Sequence Variants of an Antibody Fv Against an Archaeal Nucleotidyl Transferase Domain Protein

The starting design was an antibody Fv modelled against a largely helical surface of a polymerase nucleotidyl transferase domain-containing protein from Archaea. All structures and outcomes described here were predicted by computation, and none was tested in the laboratory.

Target sequence: MHTLRRVDIGKREEILEEVEEFSGDLGERFNCEVYLYGSFVRGDIHEGSDIDLIIVGNFKERFFDRIGKILDLTDLPIEPLVYTRNEFDAMKRDNLFIKSVLKGARRLV

Starting design: VH: QVQLVQSGAEVKKPGASVKVSCKASGYDFFMYTINWVRQAPGQGLEWMGEIIIFDGLVYYDEKFQGRVTMTRDTSISTAYMELSRLRSDDTAVYYCARIFNPGYDGEVYWGQGTTVTVSS VL: DIQMTQSPSFLSASVGDRVTITCRASQSISDNLAWYQQKPEKAPKRLIYKASTLDSGVPSRFSGSGSGTEFTLTISSLQPEDFATYYCQQEKSDPLTFGQGTKLEIK

Here is the predicted structure of the unmutated complex.
């Protein structure tokens, strides 16, 4: 792995299939939930769009170390947010950012 | 160019609360964290906690759990640390710091410190 | 919690000396260790992160080594501006604990 790929607007469906496959691998590897949100779910993508993911599982690392760990597993242009289940459950109740993004999110795993 | 400017010194009585502000400039405040570290007179550094600016998620040292609240206001690029039920051993200099954010400049910046004195 | 123990707590040395400060973690932290320098009435300044990576603008006479539980900060040829208190900090897991400090004074 080397350079992150740029989004090709004409290949949205192919990119989504790759994201779904990667998410499945994450679920097996980390026993986690994976949500897709943002422009890819809305269909309002452009070149340079990132693939917005929320990953929820039993992670022990510090917040940004979790993100780096996920980024090391793919060349897809993802922007992962990685939460423990306790963090995520609390934020679903109280966090305006998480509440907003989950309204349009699509669960992949 | 990056600056963290903290609010001024405070003198408090036991049982009161203090709220220290930390105003950031020179970088994208939204994309980083703010850590809070204190230092009692003649003592070492003590990590208190961290706030993730973009979502407001906080991590506290258990020692302060229940007494500390870390918040931020992204509209004015300012982080806050509030410590309640103050005791004389909370007398310290309180620092905010921008320490680490993967994928961005890894440099560390500290505020100038805020002296909080708790005495009868 | 991960406890960080520095040795020595106090060190007296002369300009030009080679100085070594050790930091021990109560459990493995891999390479997640930073070294800080603090002068009186000043905020700390990070010198090294990830055990051995020099921060921007830090003189090359500073070096760090180690992994797991034992770490070393070395100053190869001590300069007048290096007299300060030094702290290690583990960055593996919350709380991000500091060592108790090593005060380096002029002999």
């Amino acid at each position: 792995m080397h350079t992150l790929r740029r989004v090709d607007i004409g290949k949205r469906e192919e990119i989504l299939e790759e994201v779904e496959e990667f998410s499945g691998d994450l679920g097996e590897r980390f026993n986690c939930e994976v949500y897709l949100y943002g422009s890819f779910v809305r269909g309002d993508i452009h070149e340079g769009s990132d693939i917005d993911l929320i990953i929820v599982g039993n992670f022990k690392e510090r917040f940004f170390d979790r993100i780096g760990k996920i980024l090391d597993l793919t060349d897809l242009p993802i922007e992962p947010l990685v939460y423990t289940r306790n963090e995520f459950d609390a934020m679903k109740r109280d966090n305006l950012f998480i509440k907003s993004v989950l309204k349009g999110a699509r669960r992949l795993v | 160019q990056v600056q963290l400017v903290q609010s001024g010194a405070e003198v408090k009585k036991p049982g009161a609360s203090v709220k220290v502000s930390c105003k950031a400039s020179g970088y994208d405040f939204f994309m980083y964290t703010i850590n809070w570290v204190r230092q009692a007179p003649g003592q070492g550094l003590e990590w208190m906690g961290e706030i993730i600016i973009f979502d407001g998620l906080v991590y506290y040292d258990e020692k302060f759990q229940g007494r500390v609240t870390m918040t931020r206001d992204t509209s004015i690029s300012t982080a806050y640390m509030e410590l309640s039920r103050l005791r004389s051993d909370d007398t310290a200099v309180y620092y905010c710091a921008r320490i680490f954010n993967p994928g961005y400049d890894g440099e560390v910046y500290w505020g100038q410190g805020t002296t909080v004195t708790v005495s009868s | 919690d991960i406890q960080m123990t520095q040795s020595p707590s106090f060190l007296s040395a002369s300009v030009g000396d080679r100085v070594t400060i050790t930091c021990r973690a109560s459990q493995s932290i891999s390479d997640n260790l930073a070294w800080y320098q603090q002068k009186p009435e000043k905020a700390p300044k990070r010198l090294i992160y990830k055990a051995s990576t020099l921060d921007s603008g830090v003189p090359s006479r500073f070096s760090g080594s180690g992994s797991g539980t034992e770490f070393t900060l070395t100053i190869s040829s001590l300069q007048p501006e290096d007299f300060a208190t030094y702290y290690c900090q583990q960055e593996k897991s919350d709380p991000l604990t500091f060592g108790q400090g090593t005060k380096l004074e002029i002999k």

Residues were numbered sequentially along each chain, without an antibody numbering scheme. CDR-H2 supplied much of the starting interface. Heavy I52 lay against target F63, heavy F54 against target F63, F64 and L81, and heavy L57 against target F63, Y83, E87 and M91. Heavy D55 hydrogen-bonded to target Y83, made a backbone hydrogen bond with target N95 and touched target F97, while heavy Y59 packed against and hydrogen-bonded to target E87. Heavy T33, N101 and P102 gathered around target F64. Target R62 formed salt bridges with heavy E50 and light D94 and rested against light L96. In each round, a script edited the best design so far, termed the parent sequence, and the variant was compared with it.

1. Heavy I52P, Y59R and N101D together lowered predicted affinity. The original side chains had met target F63, E87 and F64, respectively, but the variant could not be placed reliably, so its contacts were unknown. Proline may have distorted CDR-H2, or aspartate may have been poorly tolerated beside an aromatic ring. No single edit could be blamed, and none was kept.

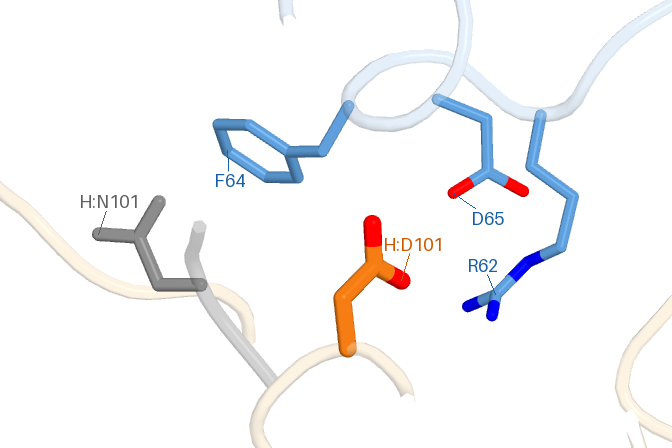
Heavy N101D overlaid on the parent pose, with the old side chain in gray, the new one in orange and target R62, F64 and D65 in blue. Throughout, dashed lines are the polar contacts of just the one model drawn; the text follows the consensus of the predictions, so the two can differ.

2. Heavy L57Y ranked worse than the parent sequence and was dropped. Leucine had fitted among target F63, Y83, E87 and M91, whereas the tyrosine variant had no dependable pose. A longer, rigid ring with a hydroxyl was perhaps difficult to accommodate in this mostly nonpolar patch.

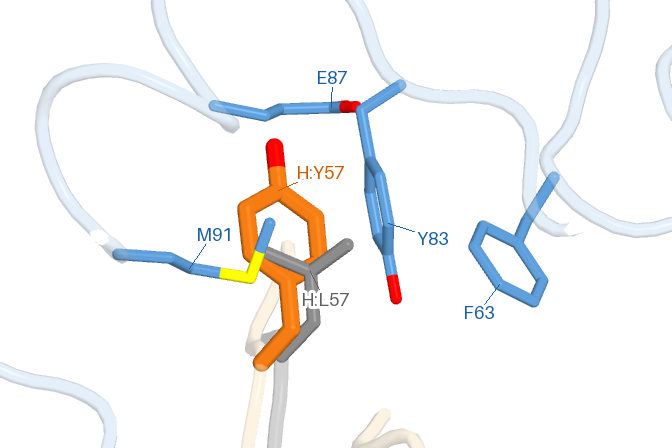
Heavy L57Y overlaid on the parent pose, with target F63, Y83, E87 and M91.

3. With heavy F100H, in CDR-H3, the ranking was essentially unchanged. Phenylalanine had made no persistent contact, and histidine reached target F64, but heavy Y59 ceased to pack against target E87. The gain and loss may have offset each other, and the parent sequence stood.

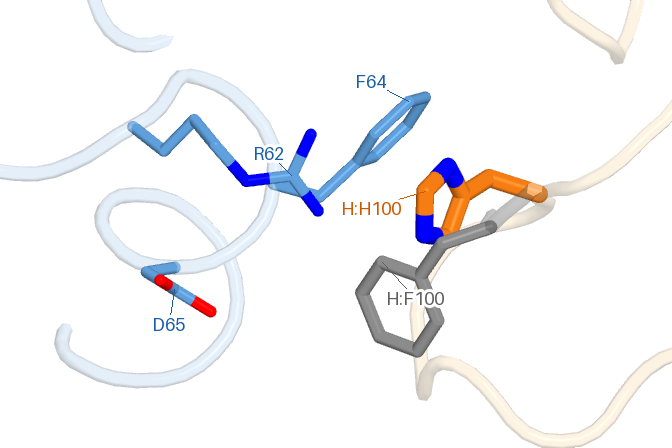
Heavy F100H, with target R62, F64 and D65.

4. The combination of heavy E50D, heavy N101E and light E91W was expected to hurt and was not retained. In the parent sequence, heavy E50 paired with target R62, light E91 grazed that arginine, and heavy N101 lay against target F64. The variant's placement was uncertain. The shorter aspartate might have failed to reach the arginine, although the other edits could equally have been responsible.

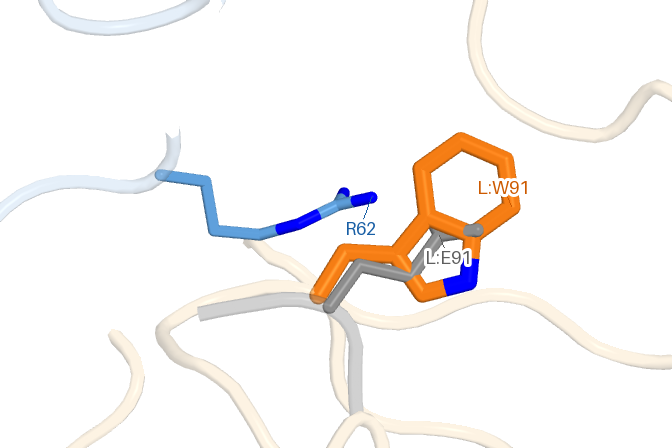
Light E91W overlaid on the parent pose, with target R62.

5. Predicted affinity was lower with heavy D55F, so aspartate stayed. No reliable pose emerged, but a phenylalanine side chain could not have reproduced the hydrogen bond to target Y83. Its bulk may also have disturbed the backbone hydrogen bond with target N95, despite the apparent appeal of an aromatic neighbour in target F97.

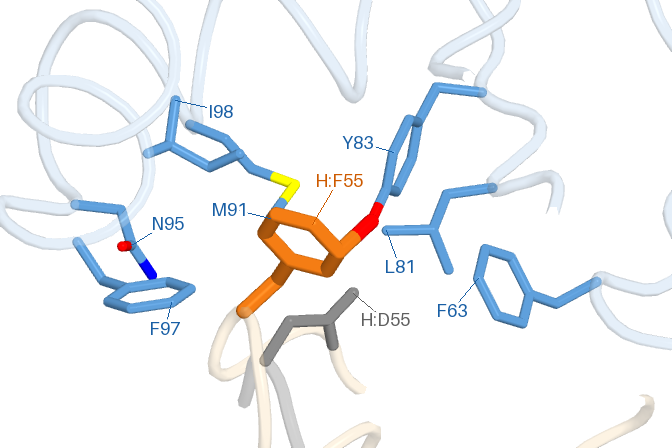
Heavy D55F, with target residues including Y83, M91, N95 and F97.

6. Heavy F54I ranked higher and became part of the parent sequence. Phenylalanine had spanned target F63, F64 and L81, whereas isoleucine packed against L81 alone. The contacts therefore did not explain the improvement. Possibly the smaller, branched side chain let CDR-H2 settle more comfortably while keeping the position hydrophobic.

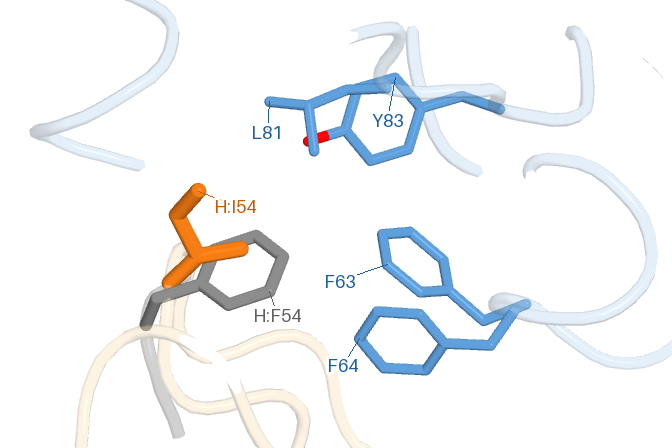
Heavy F54I, with target F63, F64, L81 and Y83.

7. Light S93Y, in CDR-L3, left predicted affinity about the same and was not adopted. Serine and tyrosine each only brushed target R62. An aromatic ring can stack against arginine, but the added ring made no substantial contact from this position.

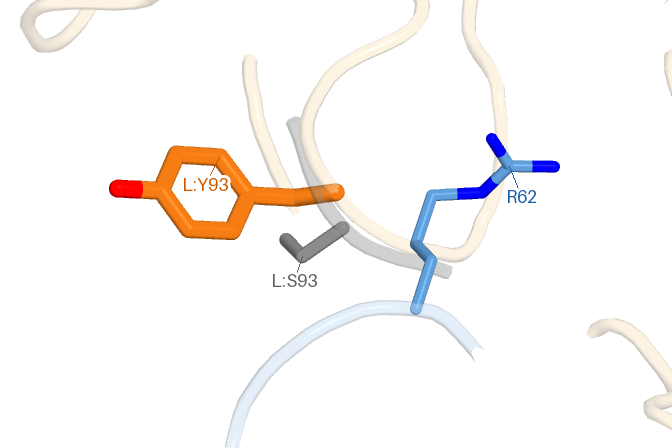
Light S93Y, with target R62.

8. A variant carrying heavy I52N, heavy Y104F and light S93R ranked far worse and was discarded. Heavy I52 had by then been resting against both target F63 and F64, while heavy Y104 had no lasting contact and light S93 skimmed target R62. Without a trustworthy new pose, the cause remained open. A polar asparagine against the phenylalanines and a new positive charge near target R62 were both plausible liabilities.

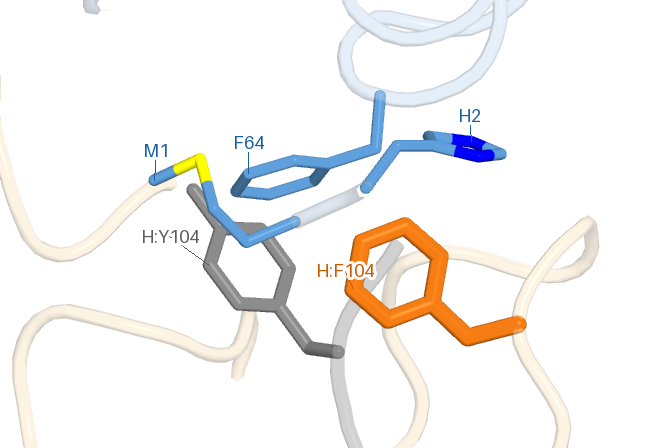
Heavy Y104F overlaid on the parent pose, with target M1, H2 and F64.

9. Heavy D55I gave a much lower predicted affinity and was rejected. Aspartate had nestled against target Y83, M91 and F97 while maintaining its hydrogen bonds with Y83 and N95; the isoleucine variant could not be positioned with confidence. Together with round 5, this suggested that neither aromatic nor aliphatic packing could replace the polar interactions at this site.

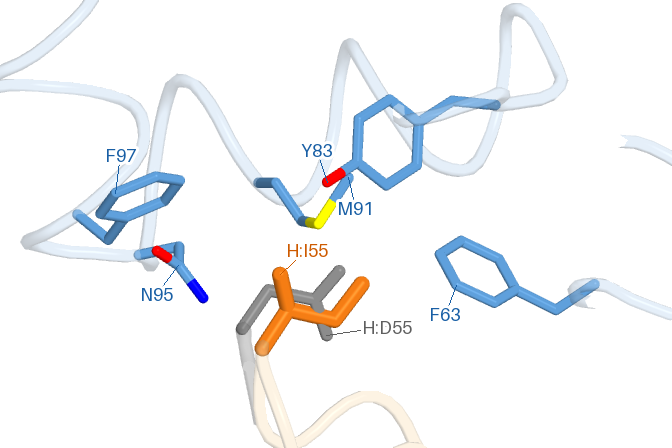
Heavy D55I, with target F63, Y83, M91, N95 and F97.

10. With light E91Y, the modelled interface improved greatly, and the edit was carried forward. Tyrosine, like the glutamate before it, made only glancing contact with target R62. The new interactions appeared in CDR-H3, where heavy Y104 hydrogen-bonded to target R62 and D65 and packed against D65. The benefit thus seemed indirect, perhaps arising from the way CDR-L3 supported the adjacent heavy loop.

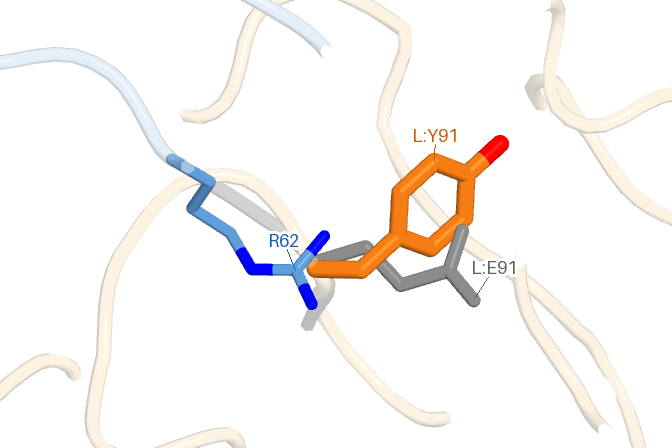
Light E91Y, with target R62.

11. Heavy T33S, F100G and G103L jointly raised predicted affinity, and all entered the parent sequence. Leucine packed against target F64 and I67 where glycine had offered no stable contact, and heavy N101 regained packing against target F64. In exchange, serine only grazed target F64, the packing that heavy F100 had by then acquired against target R62 and F64 disappeared, and heavy Y104 lost its interactions with target R62 and D65. Better coverage of the hydrophobic helix may have outweighed these losses, but the contribution of each edit was not isolated.

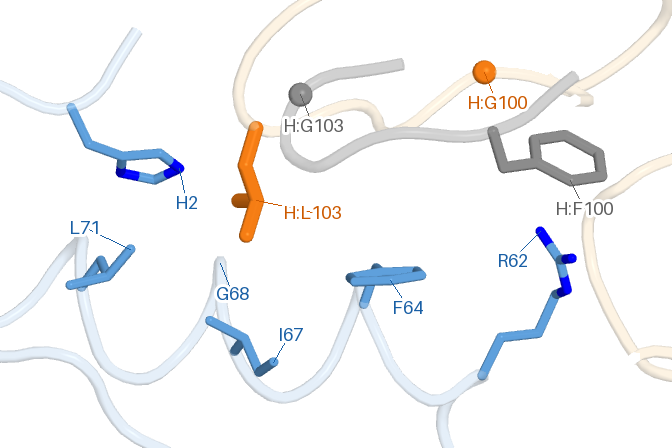
Heavy G103L and F100G, with target residues including R62, F64, I67, G68 and L71.

12. The modelled interface deteriorated sharply with heavy L57V, which was set aside. Leucine had bridged target F63, Y83 and M91, but valine reached only M91, and heavy D55 also stopped packing against target Y83. Given the tyrosine result in round 2, the site appeared selective for size and shape, with valine too short and tyrosine probably too bulky.

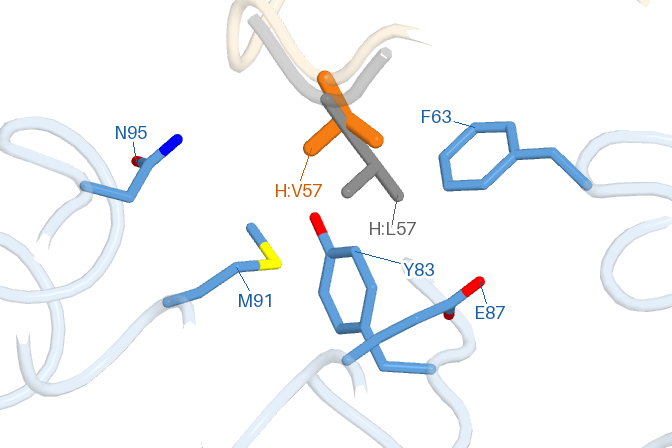
Heavy L57V, with target F63, Y83, E87, M91 and N95.

13. Heavy F30T, in CDR-H1, ranked far lower, and phenylalanine was retained. It had made no consistent contact with the target, and the variant yielded no credible pose, so contacts offered no explanation. The ring may have supported the conformation of the binding loops from within the antibody.

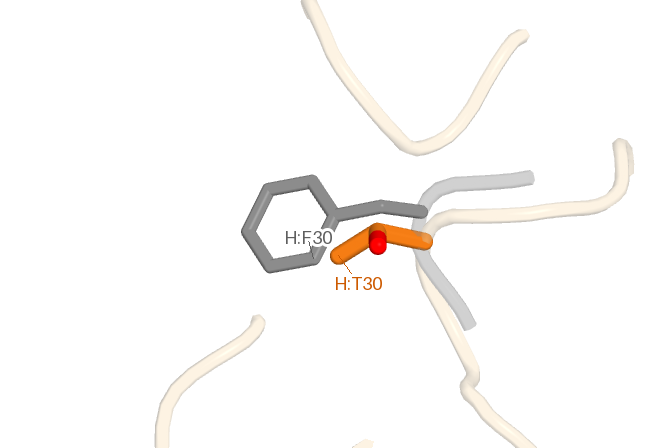
Heavy F30T overlaid on the parent pose, with no target residue near enough to be drawn.

14. Heavy I54Y, D55L and L57Q, all in CDR-H2, were together expected to hurt considerably and were not kept. In a shifted pose, tyrosine met target F64, whereas isoleucine had lightly touched target L81 and F97. Leucine at heavy 55 lay against target F63 without the aspartate's hydrogen bonds, and glutamine scarcely reached target Y83 and M91. Heavy P102 gained packing against target I67, G68 and L71, but heavy L103 left target I67 and light D94 lost its salt bridge to target R62. The new packing apparently could not compensate for the displaced anchors.

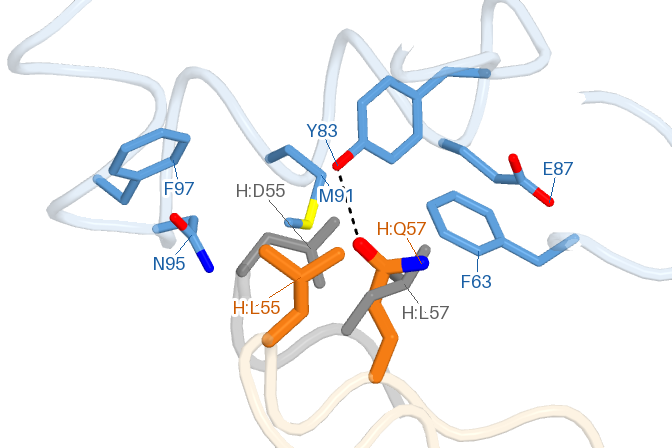
Heavy D55L and L57Q, with target F63, Y83, E87, M91, N95 and F97.

15. Heavy Y59F, heavy N101L and light Y91K produced a far lower predicted affinity, leaving the parent sequence in place. The antibody adopted a different pose. Lacking the hydroxyl, heavy F59 lay against target F63 and F64 and no longer engaged target E87. Heavy L101 met target F64 as asparagine had, while light K91 lost the tyrosine's marginal contact with target R62. Both the missing hydrogen bond and the removal of the tyrosine favored in round 10 could have contributed.

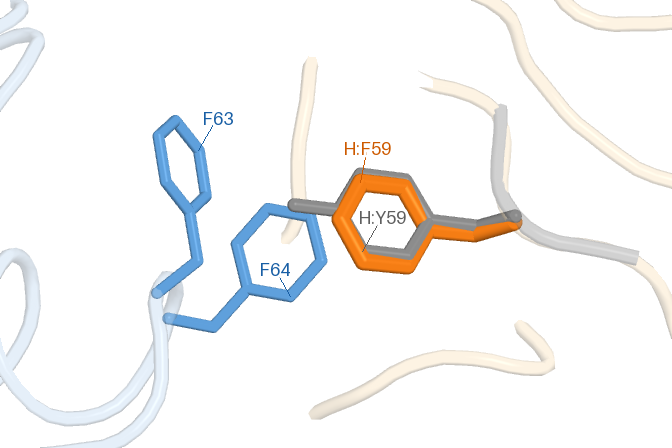
Heavy Y59F, with the parent binder overlaid on the new pose beside target F63 and F64.

16. Heavy M31K ranked about level with the parent sequence and was not taken forward. Methionine had merely brushed target F64, whereas lysine formed a salt bridge with target E79. Heavy L103 and Y104 also engaged E79, by packing and hydrogen bonding respectively, and heavy P102 reached target G68. These additions brought no evident advantage, possibly because removing water from the charged groups offset their pairing.

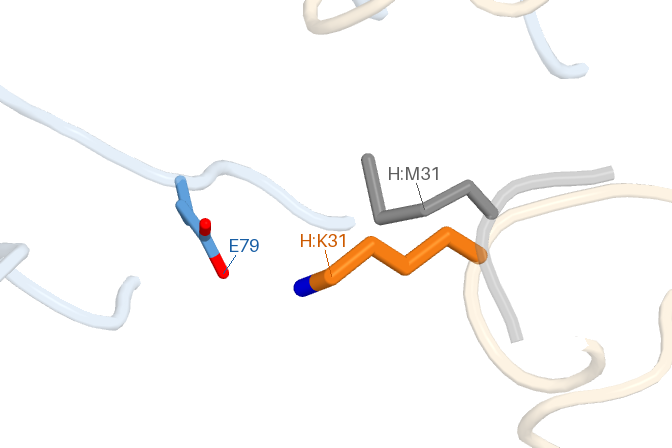
Heavy M31K, with target E79.

17. Heavy D28T was expected neither to help nor to hurt, and aspartate remained. Neither side chain engaged the target steadily, which suggested that the negative charge at this CDR-H1 position mattered little to the interface.

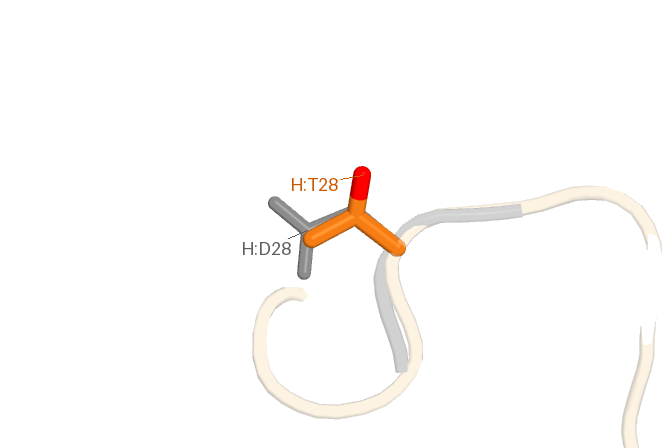
Heavy D28T, with no target residue near enough to be drawn.

18. Predicted affinity was much the same after heavy I99M, and the edit was left out. Neither residue, at the base of CDR-H3, held a contact with the target. Heavy Y59 lost its packing against target F63, apparently at little cost.

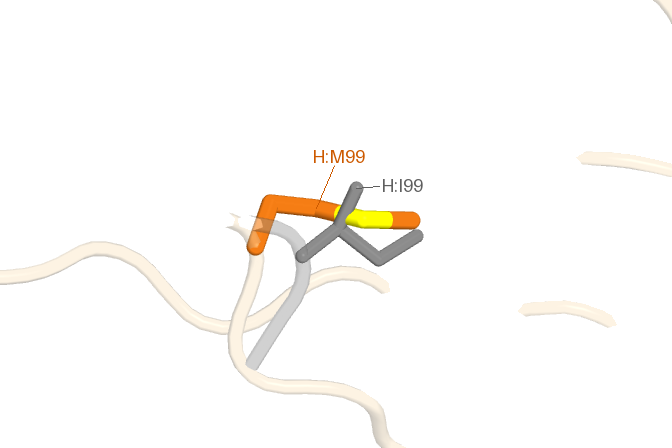
Heavy I99M, with no target residue near enough to be drawn.

The best design overall was the one from round 11, carrying heavy T33S, F54I, F100G and G103L together with light E91Y. It ranked far better than the starting design, and its interface was predicted with confidence.

Final design: VH: QVQLVQSGAEVKKPGASVKVSCKASGYDFFMYSINWVRQAPGQGLEWMGEIIIIDGLVYYDEKFQGRVTMTRDTSISTAYMELSRLRSDDTAVYYCARIGNPLYDGEVYWGQGTTVTVSS VL: DIQMTQSPSFLSASVGDRVTITCRASQSISDNLAWYQQKPEKAPKRLIYKASTLDSGVPSRFSGSGSGTEFTLTISSLQPEDFATYYCQQYKSDPLTFGQGTKLEIK

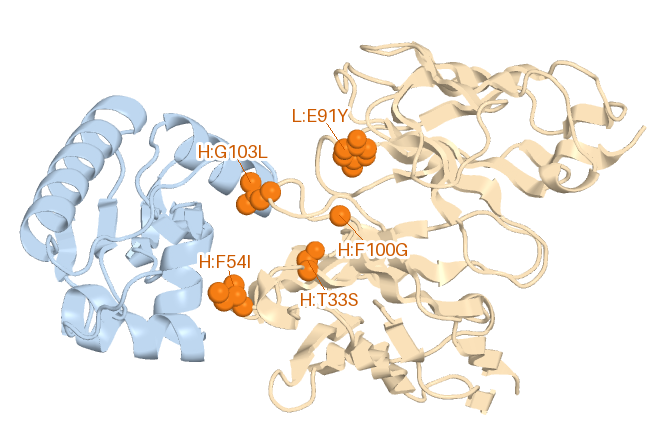
The whole final complex, with the target in pale blue, the binder in pale orange and the side chains that differ from the start as orange spheres.

The predictions favored a binder that covered the hydrophobic surface around target F63, F64, I67 and M91 while satisfying the polar groups at its edges. The clearest requirements lay in CDR-H2: a small hydrogen-bonding aspartate at heavy 55 for target Y83 and N95, and a leucine at heavy 57 with the reach to span target F63, Y83 and M91. The best design also kept an aliphatic heavy I52 against target F63 and a hydroxyl-bearing heavy Y59 for target E87, with acidic heavy E50 and light D94 and nonpolar light L96 around target R62. Heavy N101, P102 and L103 covered target F64, with the leucine extending to target I67. Support for these latter positions was less direct, since none was edited alone.

Away from the closest contacts, the predictions preferred isoleucine to phenylalanine at heavy 54, tyrosine to glutamate at light 91, and phenylalanine to threonine at heavy 30. They argued against hydrophobic replacements at heavy 55, against shorter or bulkier side chains at heavy 57, and against treating a residue as dispensable merely because it made little contact with the target.